# Substitutions in a nanobody against a Methanoculleus monooxygenase family protein

The target is an antibiotic biosynthesis monooxygenase family protein from an unclassified Methanoculleus, and the binder is a nanobody (VHH).

Target sequence: MAVARMSTWKFRPGQRDAALEVISKKGDDAERMQGFRGYLFLMSPEDQDAAILITLWEDEESLQASRESIFKEAVQDIERYTASPPDVKALHVHSADIPPIAPELARPA

Starting design: QVQLQESGGGLVQPGGSLRLSCAASGRTLSLFNVSWFRQAPGKEREFVAVAYALIPFTFYADSVQGRFTVSRDDAKNTVYLQMNSLKPEDTAVYYCAIQDISKLSTDYDYWGQGTQVTVSS

Co-folded model of the target and the binder:
Amino acid sequence: MAVARMSTWKFRPGQRDAALEVISKKGDDAERMQGFRGYLFLMSPEDQDAAILITLWEDEESLQASRESIFKEAVQDIERYTASPPDVKALHVHSADIPPIAPELARPA
Amino acid sequence: QVQLQESGGGLVQPGGSLRLSCAASGRTLSLFNVSWFRQAPGKEREFVAVAYALIPFTFYADSVQGRFTVSRDDAKNTVYLQMNSLKPEDTAVYYCAIQDISKLSTDYDYWGQGTQVTVSS
């Protein structure tokens, strides 16, 4: 069953764009992780310091294995931008219906 | 059902160290984010530290950053709070609390009974 990691972040004032840039630069390394299926990085339009990060995985095993990969380095870099503890959840994907996009856009977060 | 038992509190002099433990039974901690909170007399409960199940991330309140370290040992179903360079303002009852990673709620579902830490000369 496909699964998602959803994390809700609150960054220090003015730091959201810098934080998301750090995460995006690690995306190339993430594309090589077993079972990675894509990502969404969502910015709150009303809360300039908030974002939701969603990563999609083939199964729970792939999700758990990602914890020990390059994500650790990205998390160390993002810590200094973070105002409060993020909320981090694991969810099952019931269904997804996203129009086809270029293969390059399927690169992991 | 999950039960949490804190231990390792006590009386310590300023500058000293203590290690708190939070042992879980009933379910594995690998399914939970684990946080430490504290409450001093006459004050509201405050966040201290968190260790996540799904990301290799720890986060600390500014007041303890650099002095406290949270860690988890999933094989022992236990979380630790190493407290160094203790100050009188660290005096409080310390609680561990866990948050189910599969629920949308941000609530902490289970709380320990607390362990007293007293920093006094």

Every structure and effect here is computed rather than measured, resting on a structure prediction model and its assessment of the interface. Residues are numbered sequentially along each chain, without an antibody numbering scheme.

The starting design leans heavily on CDR2. Its Y52, L54 and I55 gather around the target strand residue V88, P56 and F57 meet a helical region, and F59 lies along the target loop from T82 to P85. In CDR1, N33 hydrogen bonds to the backbone of target V88, while CDR3 runs beside target K89 and A90, held by hydrogen bonds from its own backbone. From the framework, F47 rests on target P85 and D62 forms a salt bridge with target R12.

Each step changes the template, meaning the best design so far, and is compared with it.

Step 1. F59D, in CDR2, is computed to be strongly unfavorable. The phenylalanine ring covers target T82, A83, S84 and P85, and with aspartate the nanobody cannot be placed reliably. A short, charged side chain is probably a poor replacement for a broad nonpolar face against this loop.

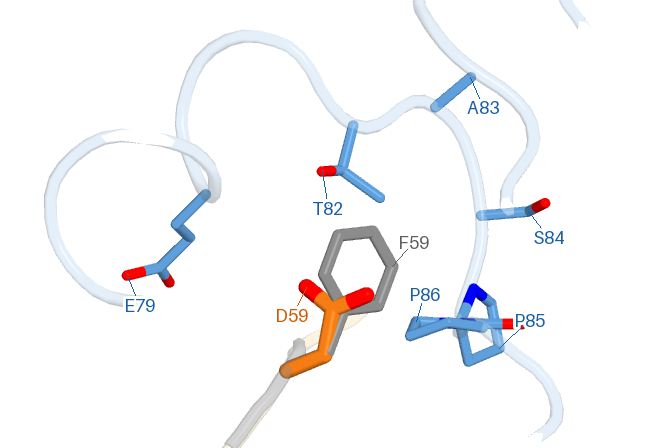
F59D laid onto the template's pose, with the old side chain in gray, the new one in orange and target residues, including T82 to P86, in blue. Each close-up shows one of several predicted models, with close polar atoms joined by dashes; the text goes by what most predictions agree on, which may be fewer bonds.

Step 2. With N33Y in CDR1, the nanobody is predicted to bind much more weakly. Asparagine reaches the backbone of target V88 with a hydrogen bond, whereas the variant has no dependable pose. One plausible reading is that a tyrosine ring needs more room than there is beside the strand.

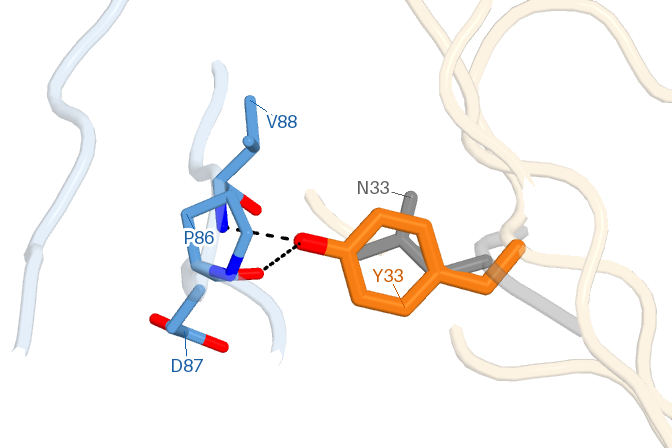
N33Y beside target P86, D87 and V88.

Step 3. I55V, in CDR2, is computed to be highly unfavorable. Isoleucine sits against target R5 and V88, and its backbone hydrogen bonds to target R67. Valine is only one carbon smaller, yet no convincing complex emerges, which suggests that the fit depends on isoleucine's full reach.

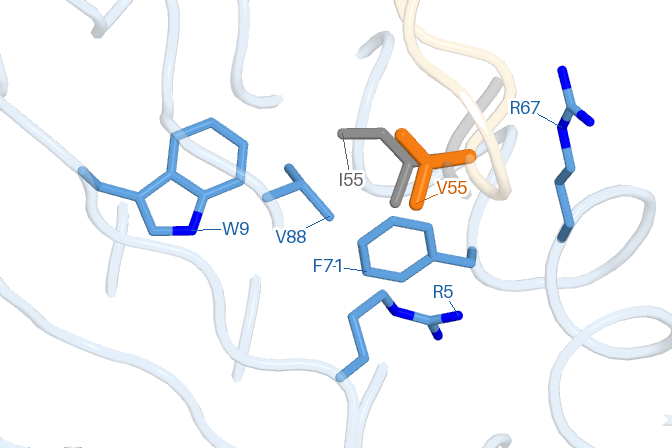
I55V among target R5, W9, R67, F71 and V88.

Step 4. The CDR2 variant F57G is predicted to bind far more weakly. The ring nestles among target W9, V75, E79 and P86, and without it the binding position becomes uncertain. Glycine both removes the side chain and loosens the backbone, and either could be responsible.

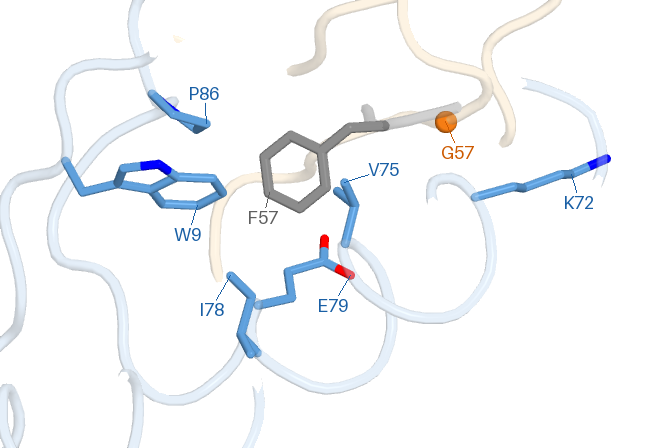
F57G with target W9, V75, E79 and P86 nearby.

Step 5. F59M is computed to be very unfavorable. Methionine keeps the position hydrophobic, but the ring's contacts with target T82 to P85 give way to an unresolved pose. Being nonpolar is apparently not enough here, perhaps because a flexible chain cannot mimic a flat surface.

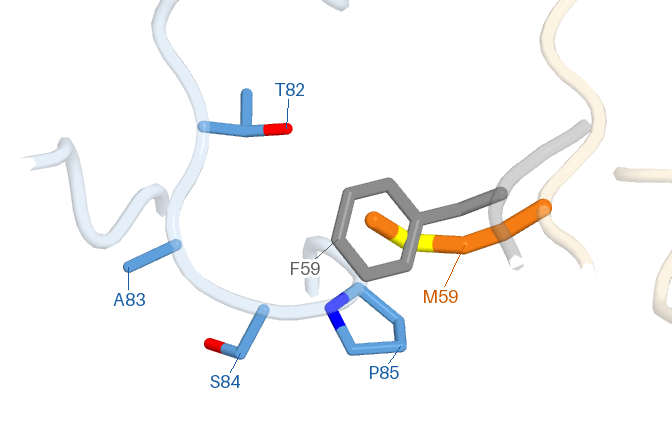
F59M along the target loop from T82 to P85.

Step 6. I55E gives a design predicted to bind much more weakly. Glutamate could in principle pair with target R5 or R67, but there is no trustworthy structure to show such a pairing. Losing the nonpolar contact with target V88 and partly burying a charge are likely costs.

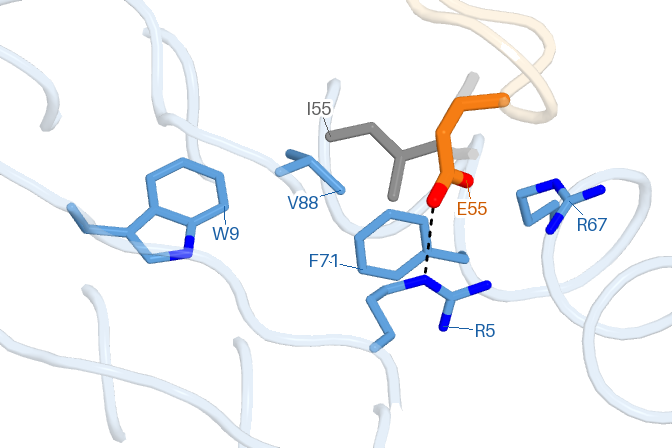
I55E near target R5, R67 and V88.

Step 7. N33F is computed to be strongly unfavorable. Where the template has a hydrogen bond to the backbone of target V88, this variant has no well-defined interface. Phenylalanine and tyrosine fare alike, pointing to the bulk of the ring as the shared problem.

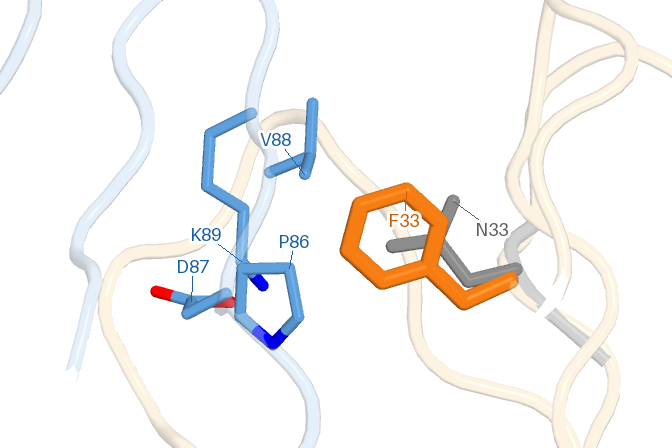
N33F laid onto the template's pose, next to target P86 to K89.

Step 8. With F59I, the nanobody is predicted to bind far more weakly. The branched side chain replaces the ring on target T82 to P85, and the complex again cannot be modelled with confidence. Together with aspartate and methionine, this suggests that the loop prefers an aromatic partner.

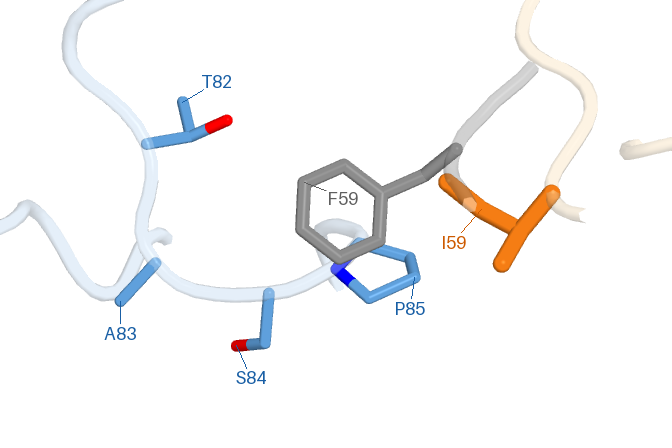
F59I facing target T82, A83, S84 and P85.

Step 9. F57N is computed to be roughly neutral. Asparagine gives up target W9, E79 and P86, but keeps V75 and meets target K72, hydrogen bonding to its backbone. Nearby, binder V50, P56 and F59 pick up target P85, E68 and W9 respectively, while binder I55 leaves target R5 and V88, and binder F59 leaves target T82. The new contacts may offset the losses in a way glycine cannot. The starting design remains the template.

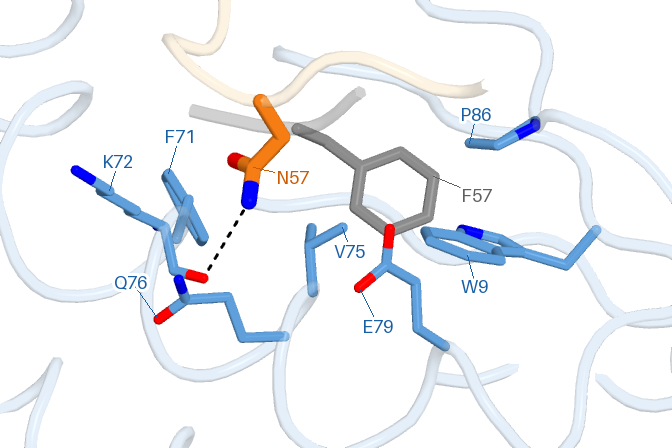
F57N amid target W9, K72, V75, E79 and P86.

Step 10. K103S, in CDR3, is predicted to bind more tightly and becomes the template. Both residues hydrogen bond to target K89 through their backbone, and binder Q99 now settles against that lysine too. Removing a long, positive side chain beside another lysine may ease repulsion or crowding.

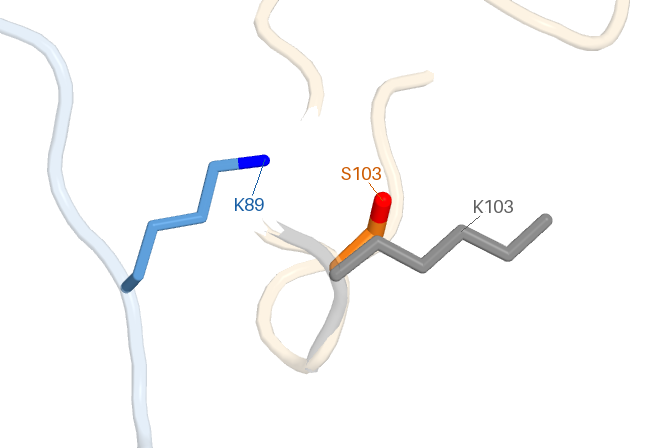
K103S next to target K89.

Step 11. Y52F+F59R+S102N is computed to be highly unfavorable. In the template, Y52 lies against target P86 and V88 and hydrogen bonds to the backbone of P86, binder F59 covers target T82, S84 and P85, and binder S102 only grazes target A90. The variant has no reliable pose. Losing the ring at 59 is a reasonable suspect given the earlier steps, but the three effects cannot be separated.

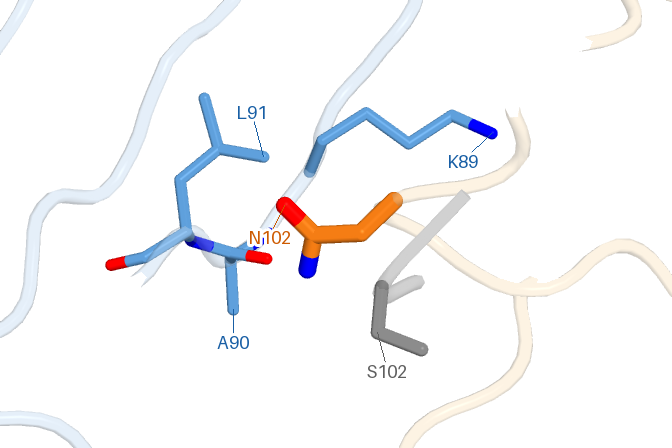
S102N, with the variant laid onto the template's pose, near target K89, A90 and L91.

Step 12. V34A+A53S+T106R, one substitution in each CDR, is computed to be favorable, and all three enter the template. Position 34 has no lasting target contact before or after, and position 53 keeps its backbone hydrogen bond to target R67. At 106, threonine merely brushes target D87, whereas arginine forms a salt bridge with it and also reaches target T8. Binder D100 loses its backbone hydrogen bond to target K89. The new charge pair is an appealing explanation, although it is not tested alone.

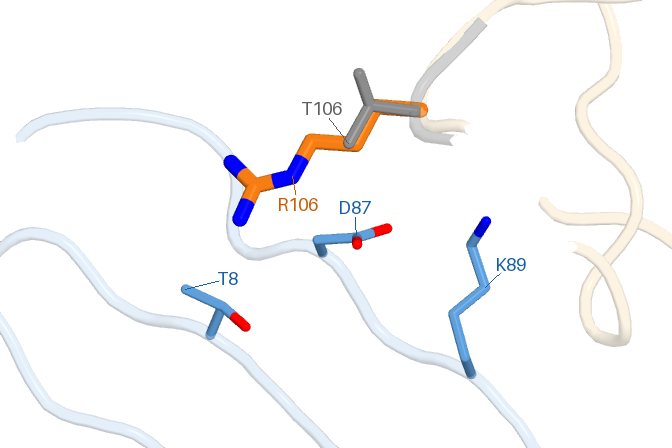
T106R with target T8, D87 and K89.

Step 13. The Y52F+S102Q+S103D variant is predicted to bind much more weakly. Binder F52 still rests on target P86 and V88 and makes a backbone hydrogen bond to target R67, but without the hydroxyl it loses the bond to P86. Binder Q102 gains a hydrogen bond to target E60, D103 keeps the backbone bond to target K89, and binder D100 regains its own. Meanwhile, binder F57 and the T58 backbone lose hold of target Q76. Both combinations containing Y52F fare badly, which casts suspicion on the missing hydroxyl without isolating it.

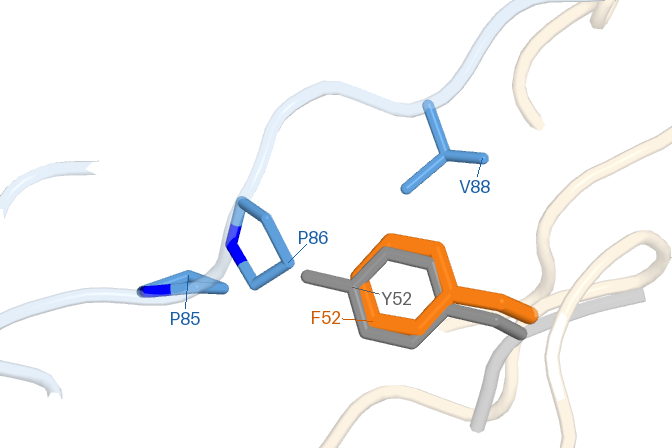
Y52F beside target P85, P86 and V88.

Step 14. F59Y is computed to be unfavorable. Tyrosine stays on target T82, S84 and P85 and adds hydrogen bonds to the backbone of T82, A83 and S84, but no longer touches target E79. Binder F57 and the T58 backbone part from target Q76, and binder P56 shifts from target K72 to F71. The ring seems to preserve the pose, while accommodating the hydroxyl may cost more along the helix than it gains on the loop.

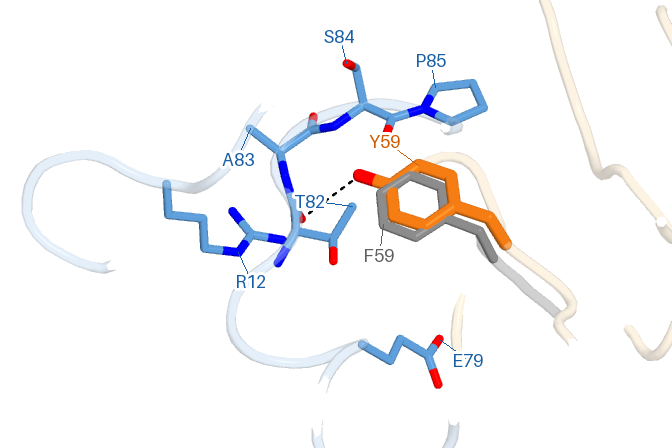
F59Y with target R12, E79 and T82 to P85.

Step 15. With N33E, predicted binding is about unchanged, and the template keeps its asparagine. Glutamate only skims target V88 in place of hydrogen bonding to it. Binder D100 recovers its backbone bond to target K89, and binder L54 moves off target R5. The hydrogen bond at 33 therefore looks dispensable in this template, consistent with bulk being the trouble with the aromatic residues.

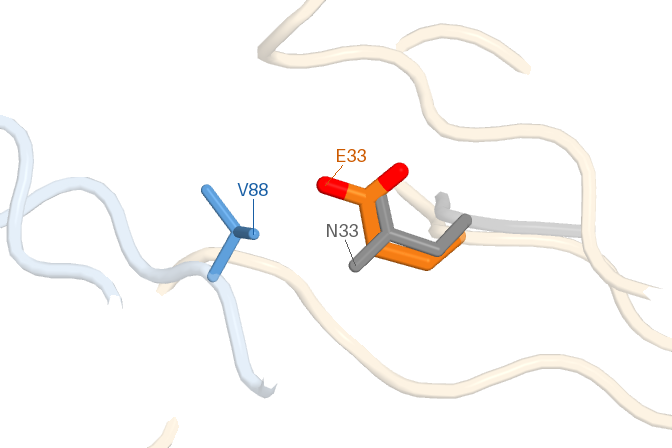
N33E next to target V88.

Step 16. The F57M variant is predicted to bind more weakly. Methionine retains target W9, V75, E79 and P86 but misses Q76. Binder T58 also loses its hydrogen bonds to target Q76, and binder L54 loses target R5. Since asparagine is tolerated in the starting design, the effect on neighboring contacts may matter more at 57 than hydrophobicity alone.

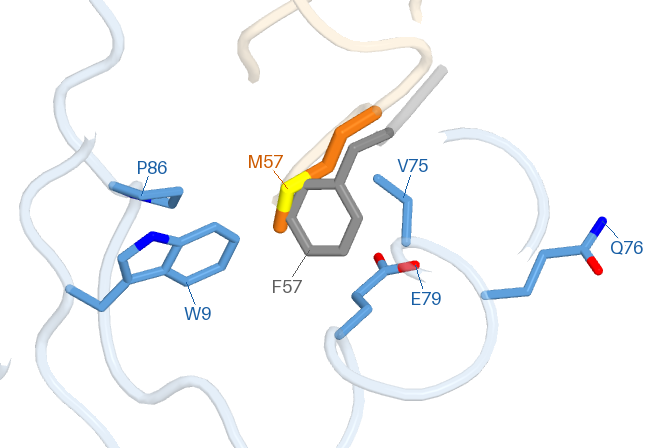
F57M among target W9, V75, Q76, E79 and P86.

Step 17. S102W, in CDR3, is computed to be favorable and is kept. Serine scarcely reaches target A90, whereas tryptophan spreads across target V3, E60, A90, L91 and H92, and binder D100 regains its backbone hydrogen bond to target K89. The broad indole probably helps by covering a surface that serine leaves exposed.

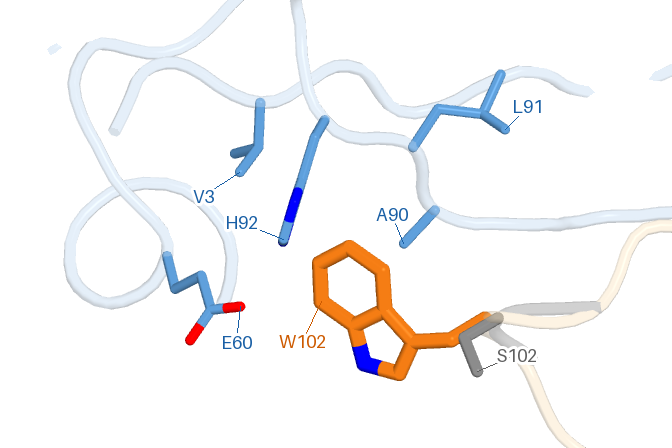
S102W against target V3, E60, A90, L91 and H92.

The best design overall carries V34A+A53S+S102W+K103S+T106R. Its interface is modelled with confidence, and it is predicted to bind much more tightly than the starting design.

Final design: QVQLQESGGGLVQPGGSLRLSCAASGRTLSLFNASWFRQAPGKEREFVAVAYSLIPFTFYADSVQGRFTVSRDDAKNTVYLQMNSLKPEDTAVYYCAIQDIWSLSRDYDYWGQGTQVTVSS

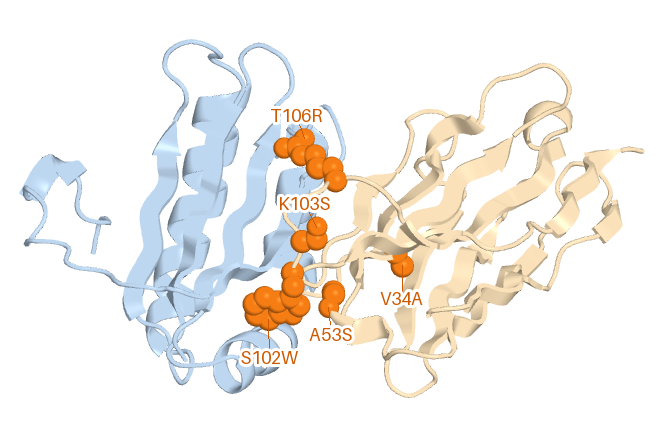
The final complex, with the target in pale blue, the binder in pale orange and side chains that differ from the start as orange spheres.

For this target, the predictions favor a binder whose CDR2 fits closely across the strand, loop and helix. That means phenylalanine at 59 on the target loop around P85, isoleucine at 55 against target R5 and V88, and probably tyrosine at 52 to bond with the backbone of target P86. Position 57 accepts phenylalanine or, in the starting design, asparagine, and position 33 accepts asparagine or glutamate.

The clearest predicted gains lie in CDR3, with its backbone still running beside target K89 and A90. The predictions favor a large aromatic tryptophan at 102 and a small, neutral serine over lysine at 103. Arginine at 106, facing target D87, is favored as part of a set with A34 and S53. The choices to avoid are aromatic rings at 33, valine or glutamate at 55, glycine or methionine at 57, and every replacement tried at 59, even tyrosine with its extra hydrogen bonds.